Designing a minibinder for a Paracidovorax DUF2917 domain-containing protein

Target sequence: MQALQPSSAFSVECNTTSDATPPRLCLRHREDGDILLDLPGAVMEAQFEAVDGYLVFTTENTPYEEALHVHWIARDGRVLDAVELSAPYTPAIFANAVLAAPRTVRFTFFNDGRLWSVEVARTPRRQWHGPPYPARRRARWWRPGWLLIAVQ

Starting binder sequence: MRLEDEANLSPEEEEFARPFIEEGKKLMAKMRQLKAEGKLSEELKNKLFSILNEQGDILQKLLRGEISLDEAKAKVKKLVEKAKEYIRKYA

All structures and binding effects described here are inferred by computation, not observed in experiments.

Design 1. K45, in the binder's second helix, only grazes target residues I93, A95, N96, T108 and N111. What happens when K45I replaces its long, charged side chain with a branched hydrocarbon? Result: the calculation finds little difference, and the parent sequence is kept. I45 stays in faint contact with target A95, N96 and N111, suggesting that neither side chain contributes much from this peripheral position.

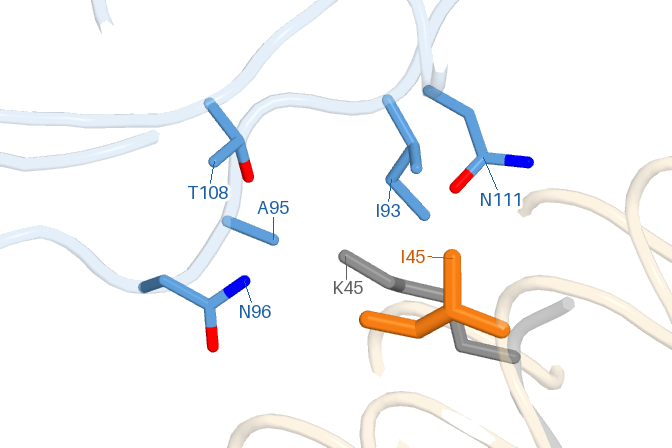
K45I near target I93, A95, N96, T108 and N111, with the old side chain gray, the new one orange and target residues blue. Only one of the repeated predictions is pictured each time, with dashes for its possible hydrogen bonds; the description keeps to bonds found in a majority of the models.

Design 2. Binder loop residue R2 rests against target T62 and E65, while E42, in the second helix, hydrogen-bonds to target N96. How does the combination of R2H and E42P fare? Result: predicted stability is about the same, so neither mutation is adopted. H2 keeps both neighbors and forms hydrogen bonds with target E60 and E65, whereas P42 has no lasting contact. Either these interactions matter little, or gains and losses cancel.

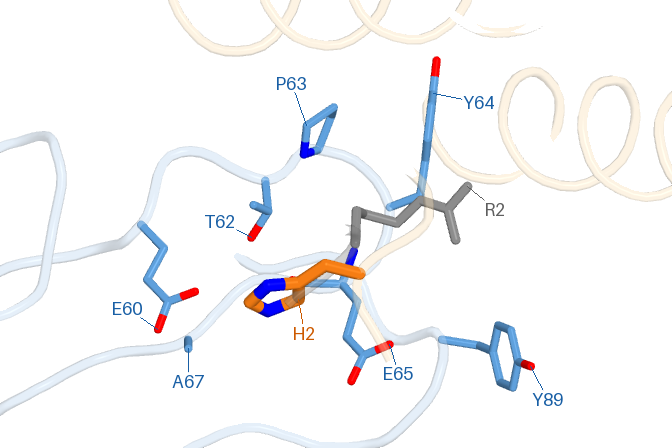
R2H with target E60, T62, P63, Y64, E65, A67 and Y89.

Design 3. M1, at the start of the binder, brushes target E65, and L52, in the second helix, sits against target Y64 and P91. What follows from M1H together with L52Y? Result: the pair is strongly disfavored by the calculation and is dropped. No reliable binding arrangement emerges, so there are no new contacts to interpret. Tyrosine may fit poorly where leucine meets the two target rings, although M1H could also contribute.

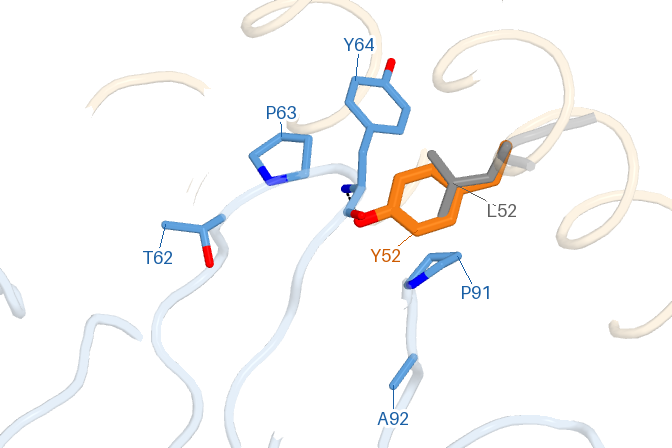
L52Y with target T62, P63, Y64, P91 and A92.

Design 4. Binder loop residue E4 makes no persistent contact with the target. Does E4P, which removes a charge and restricts the backbone, make a difference? Result: the calculation is essentially indifferent, and the parent sequence stands. P4 just reaches target Y89, apparently too lightly to matter.

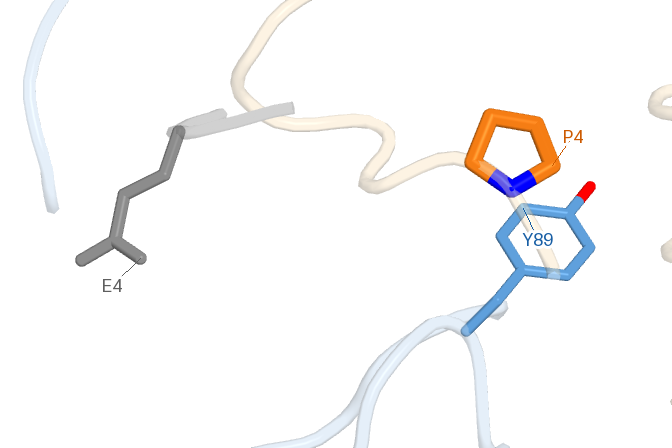
E4P near target Y89, with the old binder superimposed on the new pose.

Design 5. I21, in the binder's first helix, lies against target P63, and binder L52 contacts target Y64 and P91. What is the effect of I21L with L52E? Result: these mutations are predicted to destabilize the complex greatly, and both are discarded. L21 touches target P63 and Y64, while E52 keeps leucine's neighbors and adds a hydrogen bond to the Y64 backbone. Elsewhere, binder M31, R32 and F49 lose contact with target I93, V43 and F110, respectively. The cost of shielding a charge from water at position 52 may outweigh the new bond, though the two mutations are not separated.

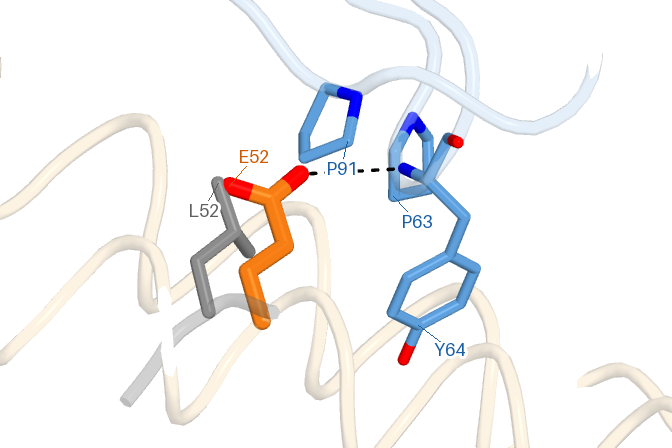
L52E with target P63, Y64 and P91.

Design 6. E23, in the binder's first helix, has only a glancing contact with target Y64. What does removing its side chain through E23G do? Result: the complex is predicted to be about as stable as before, and the mutation is not kept. G23 has no regular target partner, so the glutamate seems to add little to this interface.

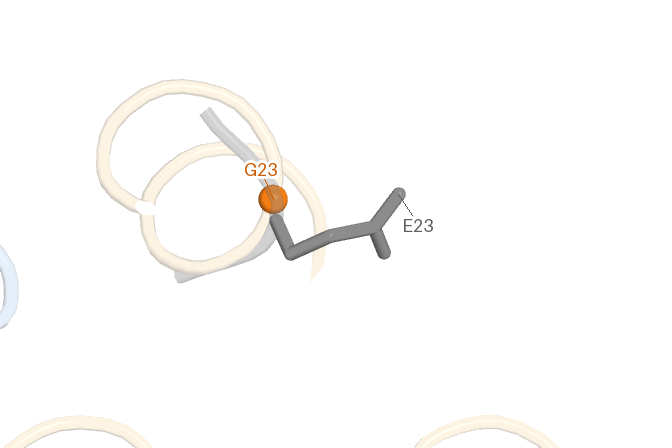
E23G, with no target residue close enough to be drawn.

Design 7. G56, in the binder's second helix, lies just within reach of target Y64. How does the complex respond to the longer, polar side chain introduced by G56Q? Result: the mutation is favored by the calculation, and this design becomes the parent sequence. Q56 lies against target Y64 and Y89 and hydrogen-bonds to the backbone of each, although binder M28 loses contact with target N61. Glutamine probably fills space that glycine leaves empty, with its neutral amide bridging two target loops. It also generally suits a helix better than glycine does.

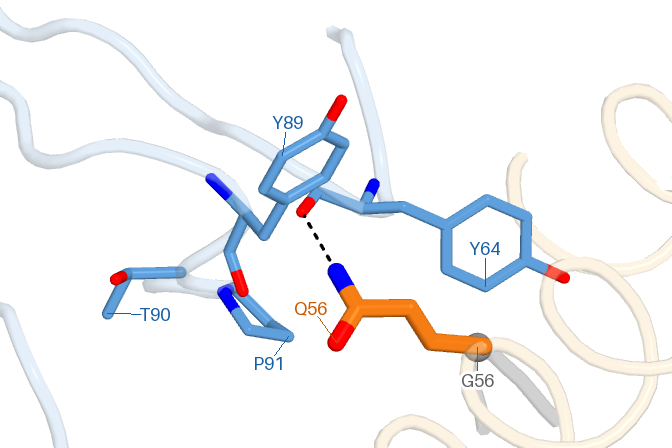
G56Q with target Y64, Y89, T90 and P91.

Design 8. In the new parent sequence, binder R2 touches target P22, and binder L52 still meets target Y64 and P91. What comes of pairing R2S with L52R? Result: a large destabilization is predicted, and the pair is set aside. The calculation cannot place the binder with confidence. Tyrosine, glutamate and arginine at position 52 have each appeared in a strongly disfavored design. Each comes with a second mutation, but the pattern suggests that this site prefers a nonpolar side chain of about leucine's size.

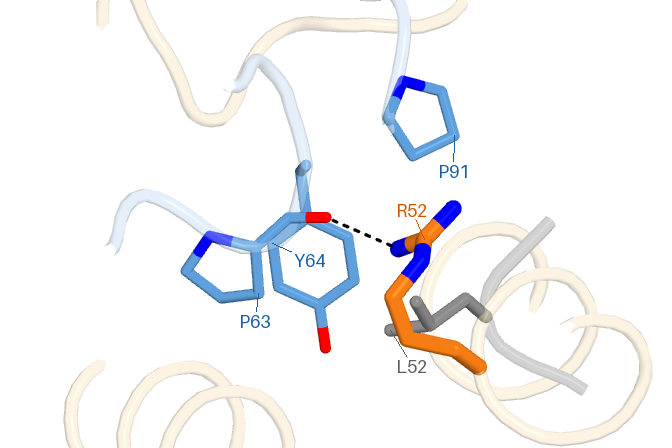
L52R with target P63, Y64 and P91.

Design 9. Binder loop residue E4 now skims target E65, while M31, in the first helix, leans on target I93. How do E4R and M31G fare together? Result: the calculation disfavors them, and the parent sequence is retained. R4 forms a salt bridge with target E60, but G31 has no stable contact, and binder K35 loses its packing against target A95. Glycine may loosen the helix and its local packing by more than the salt bridge repays, though neither mutation is tested alone.

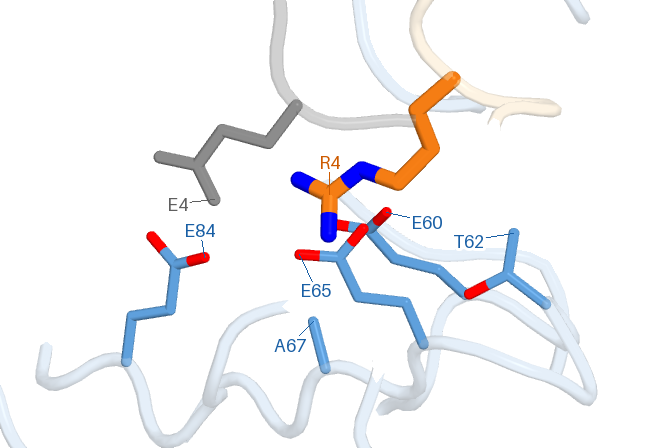
E4R with target E60, T62, E65, A67 and E84, with the old binder superimposed on the new pose.

Design 10. In the binder's first helix, I21 now only lightly touches target P63 and Y64, and K25 lies against P63. What happens with I21E and K25S? Result: the combination is strongly disfavored by the calculation and goes no further. E21 contacts target Y64, while the short S25 scarcely reaches target N61 and P63. These modest contact changes do not explain so large an effect. Thinner coverage of P63 may contribute, as may making the binder more negative beside a target loop carrying E60, E65 and E66.

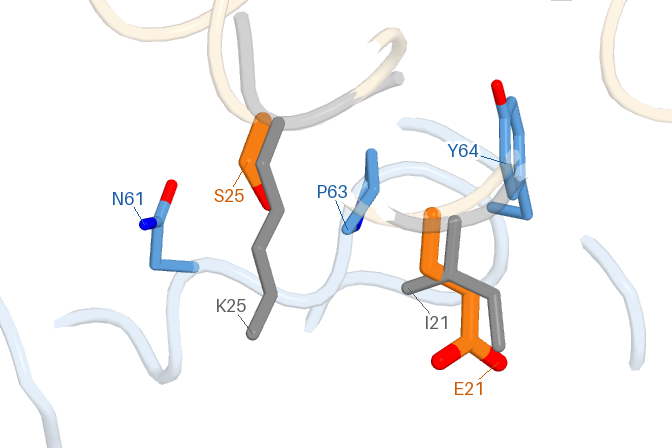
K25S and I21E with target N61, P63 and Y64.

Design 11. K35, in the binder's first helix, forms a salt bridge with target E45, hydrogen-bonds to the F94 backbone and touches A95. Binder E42 hydrogen-bonds to target N96. What do K35R and E42Q do in combination? Result: they are predicted to stabilize the complex, and both join G56Q in the parent sequence. R35 preserves lysine's interactions, while Q42 bonds to target N111 instead of N96. Binder M1 gains a backbone hydrogen bond to target Y89 and binder N53 packs against target P91, although binder M31 leaves target I93. Arginine's broader charged group may hold its partners better, and the more positive binder may suit this acidic surface, but neither mutation can be credited alone.

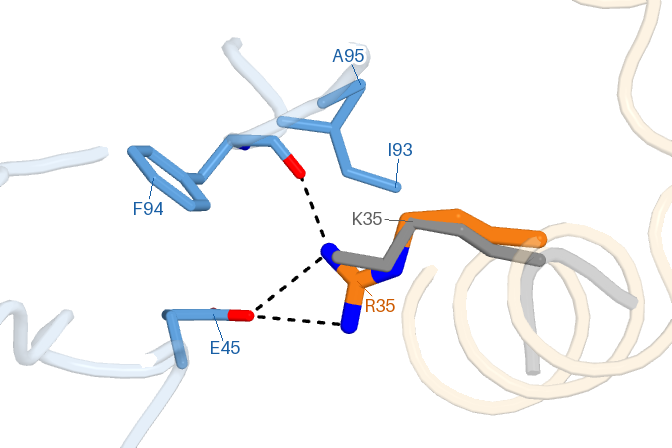
K35R with target E45, I93, F94 and A95.

Design 12. Binder loop residue D5 touches target T21, and F49, in the second helix, nestles against target P91, A92, I93 and N111. What is the outcome of D5E with F49R? Result: the calculation predicts a much less stable complex, so the parent sequence is unchanged. R49 retains only the N111 contact, E5 slips almost clear of T21, and the binder's opening loop loses contacts with target P63, Y64 and Y89. D5E is chemically mild, making the likelier cause the exchange of an aromatic ring for a charged group on a largely nonpolar patch.

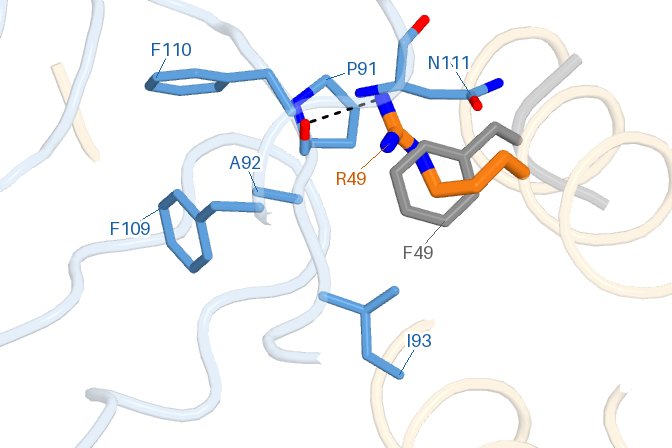
F49R with target P91, A92, I93, F109, F110 and N111.

Design 13. R32, in the binder's first helix, forms salt bridges with target E45 and E66, hydrogen-bonds to T59 and N61, and rests on V43. What happens when R32F puts an aromatic ring there? Result: this single mutation is heavily disfavored by the calculation and is not adopted. No dependable bound structure is obtained. Phenylalanine can supply neither the positive charge nor the side-chain hydrogen bonds, so it probably removes a polar anchor for the interface.

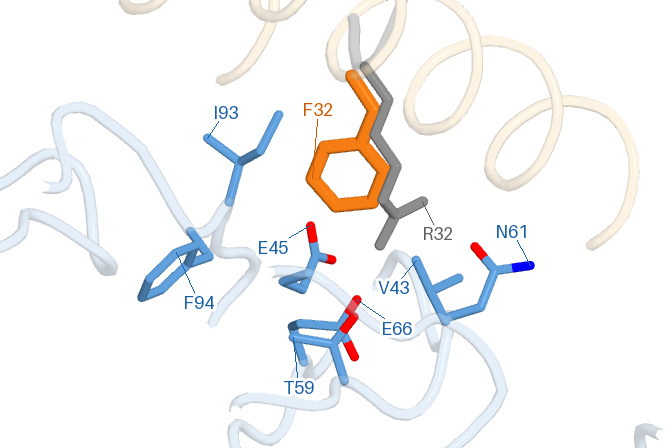
R32F with target V43, E45, T59, N61, E66, I93 and F94, with the variant superimposed on the earlier design's pose.

Design 14. In the binder's opening loop, D5 contacts target T21, while A7 has no consistent partner. Do D5Y and A7G alter the prediction? Result: they are neither clearly favored nor disfavored, and the parent sequence stays. Y5 touches target T21 and P22 and hydrogen-bonds to E60, while G7 remains unengaged. Binder M1 switches its backbone bond from target Y89 to E65, and binder R2 pairs with target E84 but approaches the like-charged R136. The loop appears to trade interactions without a net gain.

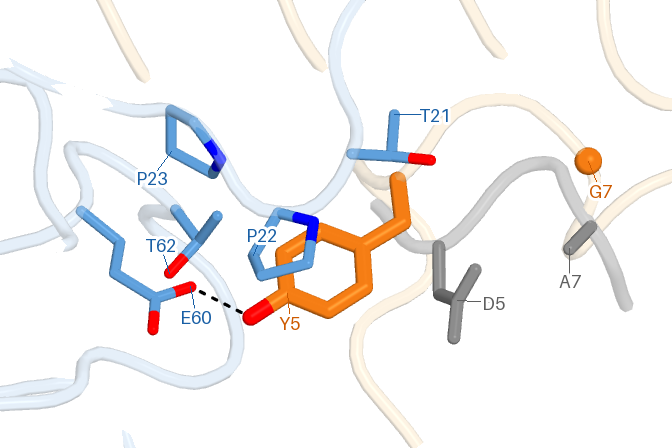
D5Y and A7G with target T21, P22, P23, E60 and T62.

Design 15. In the current parent sequence, binder E4 lies along target T62, P63 and Y64 and hydrogen-bonds to the Y64 backbone, while binder D5 touches target T21. What do E4P and D5Y do together? Result: predicted stability hardly changes, and neither is carried forward. P4 only grazes target Y89, Y5 settles against target Y64 and Y89, and binder M1 loses its bond to Y89. That tyrosine finds different partners here than in design 14 suggests a loop with several comparable arrangements.

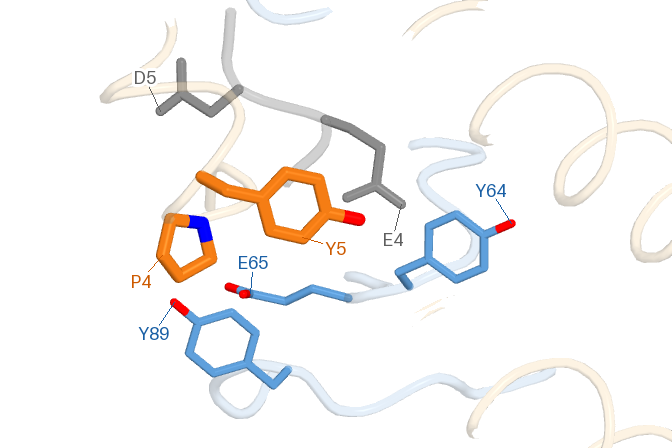
E4P and D5Y with target Y64, E65 and Y89, with the old binder superimposed on the new pose.

The best design overall is design 11, which carries K35R, E42Q and G56Q and is predicted to form a more stable complex than the starting binder.

Final binder sequence: MRLEDEANLSPEEEEFARPFIEEGKKLMAKMRQLRAEGKLSQELKNKLFSILNEQQDILQKLLRGEISLDEAKAKVKKLVEKAKEYIRKYA

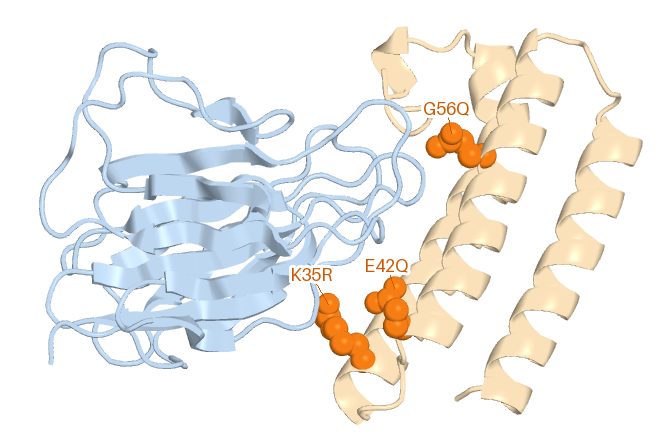
The whole final complex, with the target pale blue, the binder pale orange and side chains that differ from the start shown as orange spheres.

For this target, the predictions favor positive, hydrogen-bonding side chains facing the acidic patch: binder R32 toward target E45, E66, T59 and N61, and R35 toward E45 and the F94 backbone. They also favor nonpolar packing, with an aromatic F49 against target P91, A92 and I93, and a compact L52 by P91. Neutral amides complete the modelled interface. Binder Q56, the one gain traced to a single mutation, bridges the backbones of target Y64 and Y89, while binder Q55 bonds to Y64, and binder Q42 and N46 bond to target N111. Binder K25 and M28 cover target P63.

The calculations argue most directly against phenylalanine at binder position 32. With less certainty, because the mutations come in pairs, they discourage arginine at 49, bulky or charged residues at 52, glycine at 31, and glutamate at 21 combined with serine at 25. Binder positions 23 and 45 and much of the opening loop appear tolerant, but new contacts in that loop do not by themselves bring a predicted gain.